Side-chain swaps in a nanobody directed at CheW

A glutamate, followed along its strand by a valine, an isoleucine and a proline, marks the site studied on the chemotaxis protein CheW from Catenovulum agarivorans. All structures were computed, and every effect on binding was judged from a predicted model of the interface, not measured.

Target sequence: MNKWVAFLINDTRYCCNIQQIKEVIPYSACNPFPGSNEYAEGILNIRGEIITIISGEKLLCDKNITQQNNILIIENDRQERIGLTVDKVDRIVEFDPAEIDTGVDTTSPNTTWVIGTINDANDLTVVVDFADLAAQQSSEVE

Starting nanobody: QVQLQESGGGLVQPGGSLRLSCAASGTIIEIYNMGWYRQAPGKERELVASINFKDRTNYAESVEGRFTISRDNVKNTLYLQMNSLKPEDTAMYYCRDVYGSSWGQGTQVTVSS

Predicted starting complex, target first:
């Protein structure tokens, strides 16, 4: 699918393929959960489902200074879910994955999840792939 | 600030049709899970229909097949097409982000012979 959800973290625009996102919700303060995951903020009960919430700013920028206004509920093909806080969701954009520049240095401090960039007019957007995020972070937290 | 304004209600005979509108500002309804709710006198509000950013829709059993939720992303407007209206559909109708916290004034739908 050629639709992508664009979101902002610390003045950097990111996008993730819409197929990896179950839903976008307003930010809610989560219940702290004792653990060793450096990105975890806690857990939320979302319609009867307990979901681990991690900080997008820490994950992608190694910072924790901006106000988060949305949570992306990320879901993989095995229906494992994790919430990622972001500063805000900007819009849904459409582009072909072939347009992604995979050989260019990104402006993102943490490149673990980065697959490339796309340049739309005056905005450089960092493309991320969260296919393994829920599985990796759930194993480390749980 | 997010503002949602419902309109399109009115008095209609059983079997008639109405189309409700929800004009949004201060937000982009395309990216959220949006819903229509209704509240009859003395009853709790209930979700009638919802549509998410992937265009997946859900309907209350009592309206399935008669009501259709849709949106126009250019106009930033949510719609509820209400066909084959019944007296039990009489209620105040509201739109909202399903995860949101505030309600507008709503629009009254009255189905009577």
């Amino acid at each position: 699918m050629n639709k992508w959800v664009a979101f902002l973290i610390n003045d950097t625009r990111y996008c993730c393929n819409i197929q990896q996102i179950k839903e976008v919700i307003p930010y809610s303060a989560c219940n702290p959960f004792p653990g060793s995951n450096e990105y975890a903020e806690g857990i939320l009960n979302i319609r009867g489902e307990i979901i681990t919430i991690i900080s997008g700013e820490k994950l992608l920028c190694d910072k924790n200074i901006t106000q988060q206004n949305n949570i992306l509920i990320i879901e993989n093909d095995r229906q494992e879910r994790i919430g990622l806080t972001v500063d805000k969701v900007d819009r849904i954009v459409e582009f072909d994955p072939a347009e992604i520049d995979t050989g260019v240095d990104t402006t993102s401090p943490n490149t673990t999840w980065v697959i490339g960039t796309i340049n739309d007019a005056n905005d450089l957007t960092v493309v991320v792939d969260f296919a393994d995020l829920a599985a990796q972070q759930s194993s480390e937290v749980e | 600030q997010v503002q949602l304004q419902e309109s399109g209600g009115g008095l209609v005979q059983p079997g008639g049709s109405l189309r409700l509108s929800c004009a949004a500002s201060g937000t982009i309804i395309e990216i959220y899970n949006m819903g229509w709710y209704r509240q009859a006198p003395g009853k709790e509000r209930e979700l009638v229909a919802s549509i998410n950013f992937k265009d997946r829709t859900n309907y209350a059993e009592s309206v399935e097949g008669r009501f259709t939720i849709s949106r126009d992303n250019v106009k930033n407007t949510l719609y509820l097409q209400m066909n084959s209206l019944k007296p039990e559909d009489t209620a105040m109708y509201y739109c909202r982000d399903v995860y949101g916290s505030s309600w507008g004034q709503g629009t009254q739908v009255t189905v009577s012979s």

Residues are numbered sequentially along each chain, not by an antibody scheme. All swaps were in the binder's CDR loops. Each trial modified the running best, initially the starting nanobody, and was compared with it.

Trial 1. K54A removed a CDR2 lysine that lay against target I18 and hydrogen-bonded to the I21 backbone. Y99Q replaced a CDR3 tyrosine that contacted I25 and hydrogen-bonded to E23 and R47. The variant was predicted to bind worse. It could not be placed reliably, perhaps because two anchors changed at once.

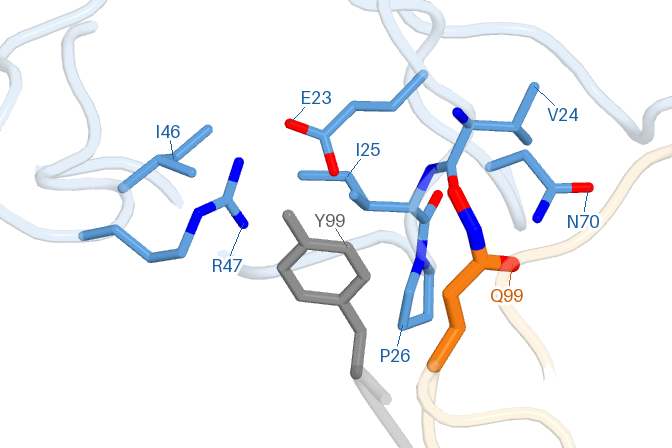
Y99Q near target E23, I25 and R47, with the old side chain gray, the new one orange and target residues blue. Here and below, any dashes link polar atoms that lie close in one sampled model; the discussion ignores those that don't recur across predictions.

Trial 2. I28Y and D97W enlarged residues that grazed target D90 and P26, respectively. I31L altered a contact with V89 and I92, and F53Y added a hydroxyl to a ring lying against I18, I21, K22, E23 and I92. A weaker binder was expected. No dependable pose emerged to show which swap mattered.

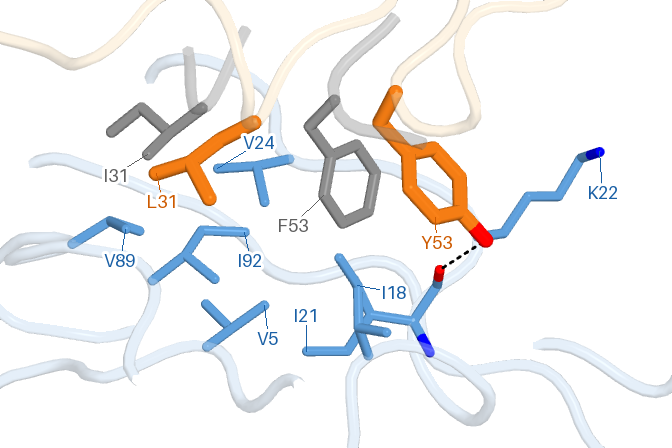
F53Y and I31L near target I18, I21, V89 and I92.

Trial 3. F53Y was paired with Y99W, changing the rings beside target I18 and I25. This design was predicted to bind worse, and its placement was uncertain. Tryptophan lacks the tyrosine hydroxyl, which may have cost the bonds to E23 and R47.

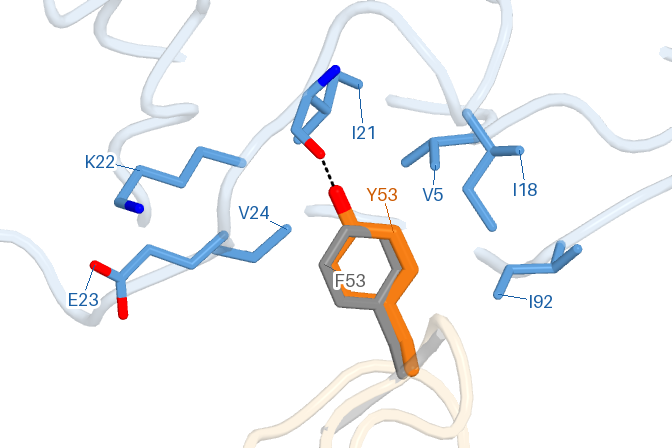
F53Y near target I18, I21, K22 and E23.

Trial 4. Y32F took the hydroxyl off a CDR1 ring resting on target V24, while K54E reversed the charge beside I18 and I21. The result was expected to be a weaker binder, with no convincing pose. Glutamate may be a poor partner for the I21 backbone, since it cannot donate a side-chain hydrogen bond.

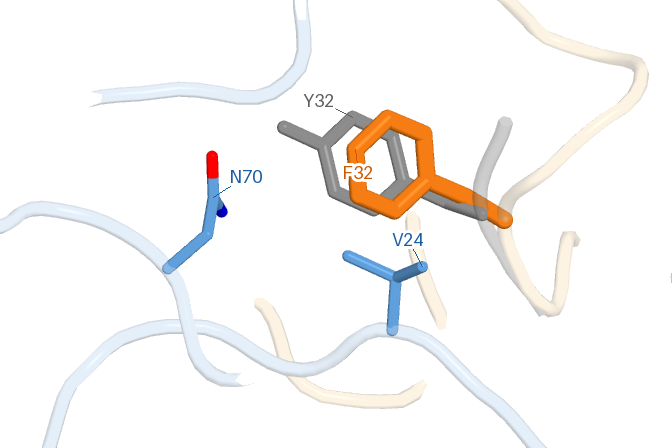
Y32F near target V24 and N70.

Trial 5. I28L and D97A changed marginal contacts with target D90 and P26, K54R changed the I21 partner, and Y99K replaced the ring at E23, I25 and R47. Binding was predicted to be worse. The complex was too uncertain to explain why.

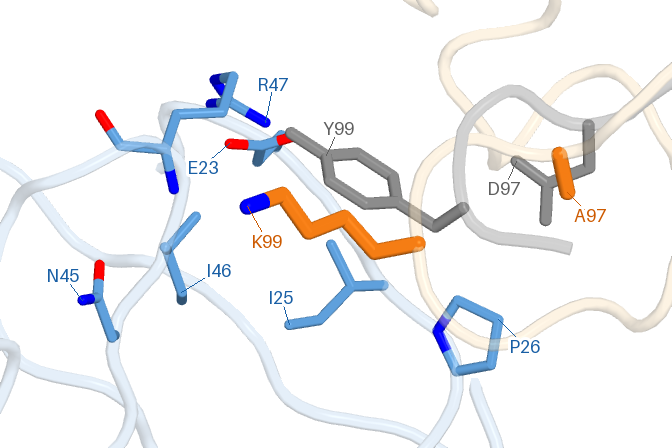
Y99K and D97A near target E23, I25, P26 and R47.

Trial 6. I28K put a charge where the binder skimmed target D90, and F53Y again modified the ring beside I18 and I21. The pair was predicted to bind worse and gave no trustworthy pose. F53Y recurred in three such variants, suggesting an unwelcome hydroxyl, but it was never tested alone.

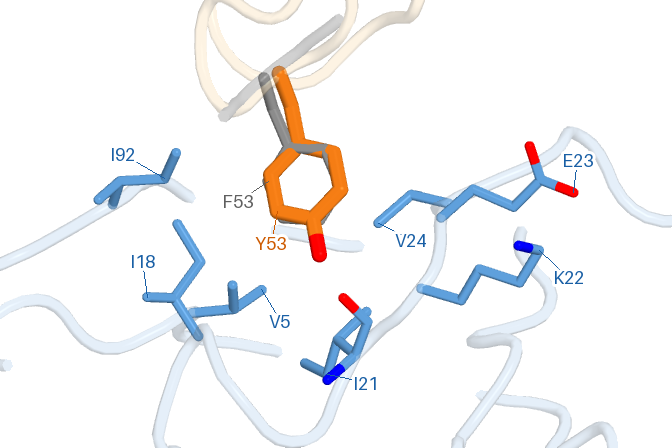
F53Y near target I18, I21 and K22, with the variant laid onto the earlier design's pose.

Trial 7. F53L shrank the ring spanning target I18, I21, K22, E23 and I92, and K54H replaced the lysine bonded to I21. This variant was expected to be a much stronger binder and became the running best. L53 touched only I18, H54 retained both of the lysine's contacts, and binder Y99 stopped packing against R47. Fewer contacts do not explain the gain, though smaller side chains may have let CDR2 settle more easily.

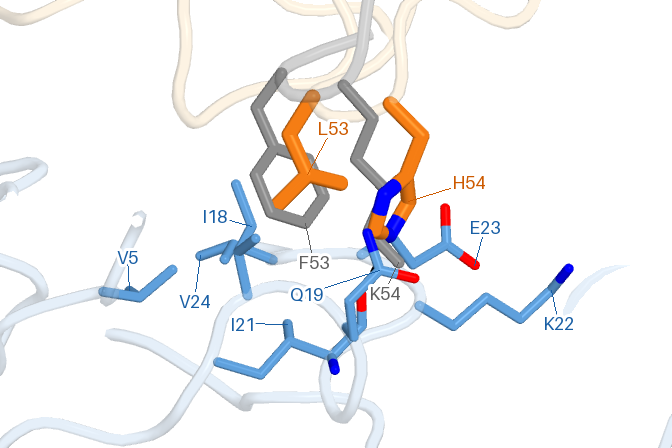
F53L and K54H near target I18, I21, K22 and E23.

Trial 8. Y32F was now made alone, at the ring on target V24. It was predicted to bind better and was kept. F32 reached N70 as well as V24, and binder N33 gained a hydrogen bond to E23. Without the hydroxyl, the ring probably seated more closely.

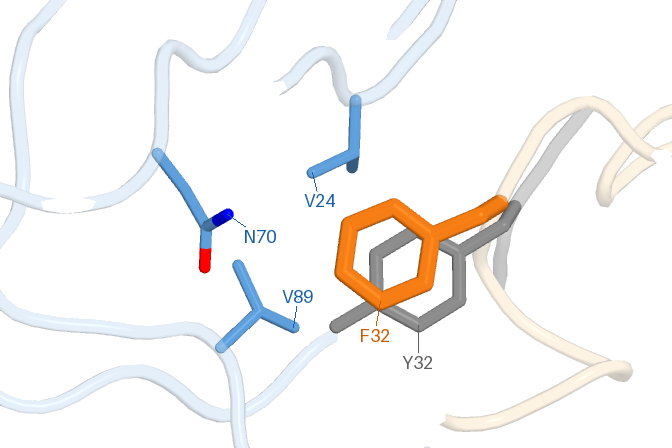
Y32F near target V24, N70 and V89.

Trial 9. I28N made the residue against target D90 polar, and I31V trimmed one that by now touched V24, V89, R91 and I92. A stronger binder was expected, and both swaps were carried forward. N28 hydrogen-bonded to the D90 backbone and binder E30 to that of I92. V31 kept V89 and R91, while F32 left N70. The new bonds to the strand probably outweighed the lost packing.

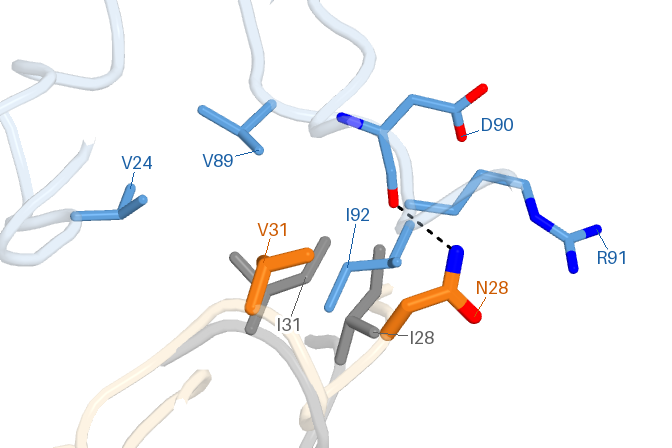
I31V and I28N near target V89, D90, R91 and I92.

Trial 10. R56M and G100A changed residues without steady target contacts. D97I replaced the aspartate grazing target P26, and Y99L the tyrosine bonded to E23 and R47 and resting on I25 and P26. The design was predicted to bind better and became the running best. I97 lay against P26 and L99 against I25, A100 brushed P26, M56 stayed clear, and F32 regained N70. Aliphatic groups plausibly suited this nonpolar patch enough to offset the lost hydrogen bonds, though no swap was isolated.

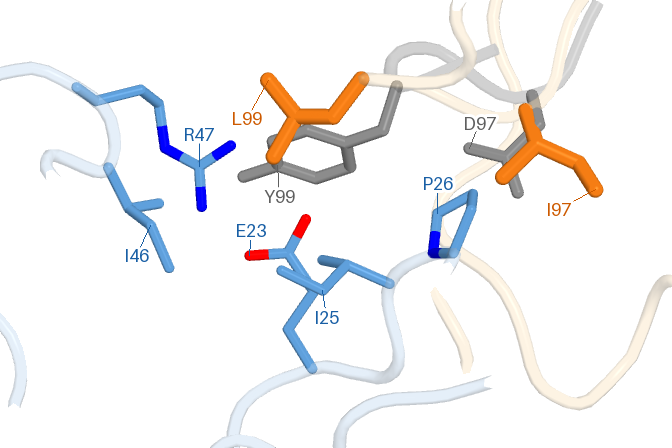
Y99L and D97I near target E23, I25, P26 and R47.

Trial 11. I97W and L99W put tryptophans in place of the side chains on target P26 and I25. The variant was expected to be a far weaker binder. W99 covered both target residues, but W97 held no steady contact, suggesting that the patch could not accommodate two large rings.

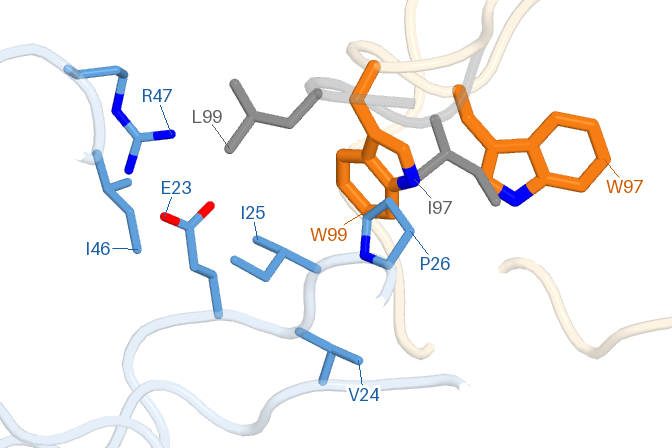
L99W and I97W near target I25 and P26.

Trial 12. N28W replaced the asparagine bonded to target D90, L53R the leucine on I18, and I97M and A100K two residues at P26. Predicted binding was much worse, and no reliable pose was found. Charges beside nonpolar residues and the loss of the asparagine were both plausible causes.

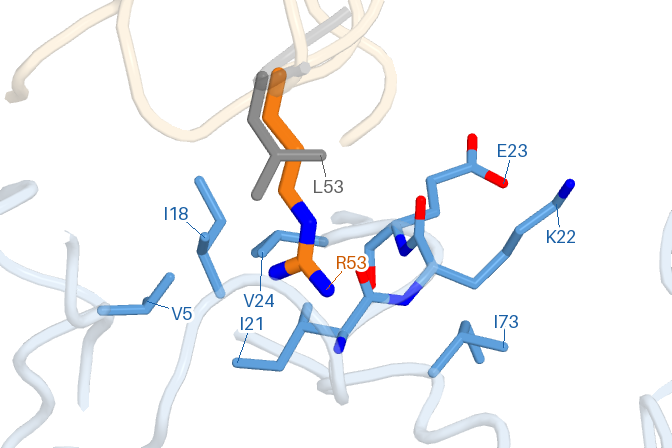
L53R near target I18, I21 and K22, with the variant laid onto the earlier design's pose.

Trial 13. F32N removed the ring on target V24 and N70, and A100L enlarged a residue that brushed P26. The design was predicted to bind far worse. L100 packed against P26, but N32 had no lasting contact, so the extra packing apparently could not make up for the ring.

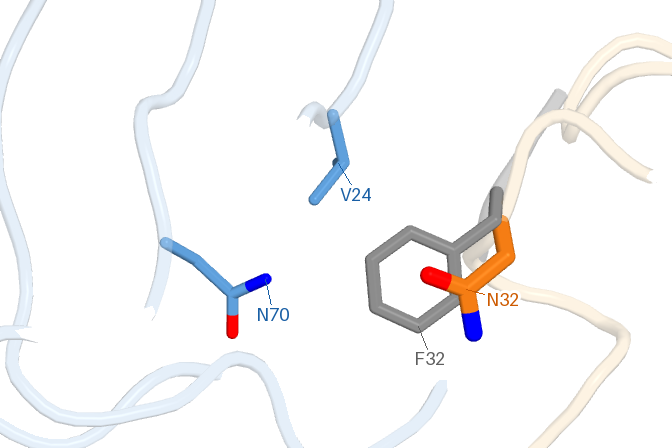
F32N near target V24 and N70.

Trial 14. G26E added an acid where CDR1 grazed target K88, and F32G deleted the side chain on V24 and N70. A much weaker binder was expected. Neither new residue held a contact, N28 lost its bond to D90, and I97 left P26. Binder V98 and L99 moved onto P26, with L99 also reaching V24, which suggests that the loops shifted around the vacancy.

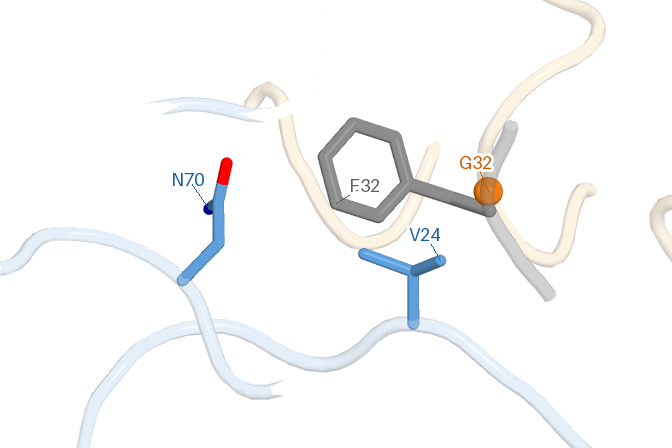
F32G near target V24 and N70.

Trial 15. V31I lengthened the residue on target V89 and R91, while F32R put a charge at V24 and N70. The variant was predicted to bind much worse. I31 added I92 and binder N33 bonded to E23, but R32 scarcely met the ring's former partners. The bonds from N28 and E30 to the target backbone disappeared, possibly because CDR1 was displaced.

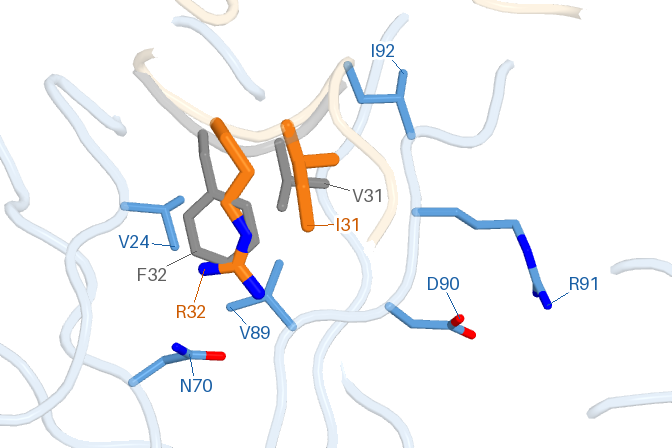
V31I and F32R near target V24, N70, V89 and I92.

Trial 16. F32Y restored the hydroxyl near target V24 and N70, and N33D made the residue against E23 acidic. This was expected to be a far weaker binder. Y32 kept V24 and hydrogen-bonded to N70, while D33 formed a salt bridge with R47 but sat close to E23. Repulsion between the acids probably added to the cost of tyrosine suggested by trial 8.

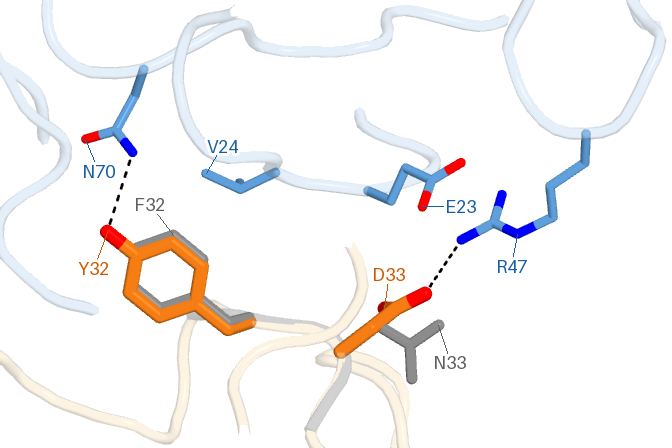
F32Y and N33D near target E23, V24, R47 and N70.

Trial 17. G26K and V98F enlarged peripheral residues, the first grazing target K88 and the second P26 and R47. The pair was predicted to bind worse. F98 lay against R47, while K26 only brushed K88. Like charges may have contributed, but the contacts left the cause unclear.

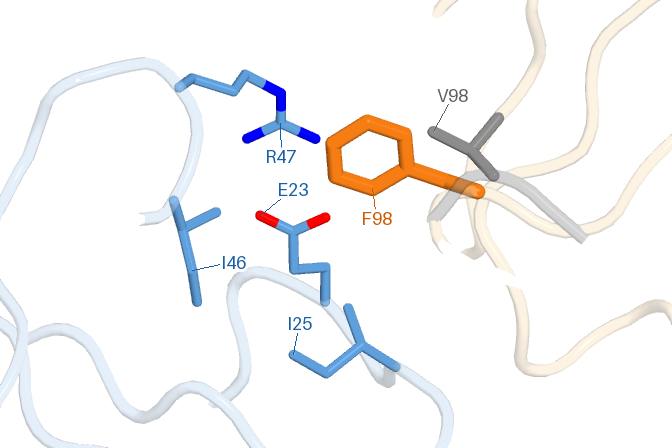
V98F near target E23, I25, I46 and R47.

Trial 18. V31T added polarity at target V89 and R91, and F32L replaced the ring on V24 and N70 with a branched chain. Binding was predicted to be far worse. The nanobody took a different pose, with T31 skimming D132 and L32 skimming D132, A135 and Q136. The original pair had probably helped hold CDR1 at the site.

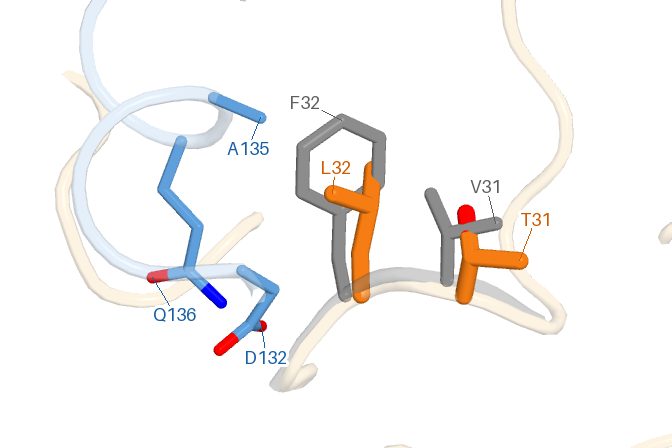
F32L and V31T near target D132, A135 and Q136, with the old binder laid onto the new pose.

The overall best was the design from trial 10, carrying I28N, I31V, Y32F, F53L, K54H, R56M, D97I, Y99L and G100A. It had a confidently modelled interface and was predicted to bind far better than the starting nanobody.

Final nanobody: QVQLQESGGGLVQPGGSLRLSCAASGTNIEVFNMGWYRQAPGKERELVASINLHDMTNYAESVEGRFTISRDNVKNTLYLQMNSLKPEDTAMYYCRIVLASSWGQGTQVTVSS

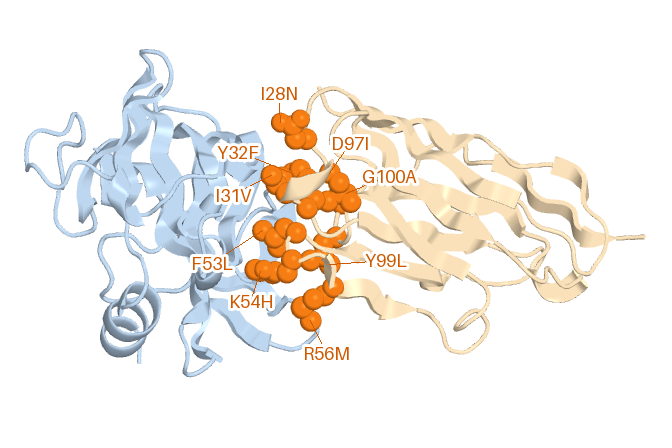
The whole final complex, with the target pale blue, the binder pale orange and side chains that differ from the start as orange spheres.

The predictions favored compact nonpolar packing combined with hydrogen bonds to the target backbone. In CDR1, they favored F32 on target V24 and N70, the only preference isolated by a single swap, with V31 on V89 and R91. Polar N28 and E30 bonded to the backbone at D90 and I92, and neutral N33 sat beside E23. In CDR2, they favored L53 on I18 and H54 bonded to the I21 backbone. In CDR3, aliphatic I97 and L99 covered P26 and I25.

The changes to avoid, mostly inferred from combined swaps, were replacing F32, placing an acid beside target E23, putting tyrosine or arginine at binder position 53, and crowding positions 97 and 99 with tryptophan.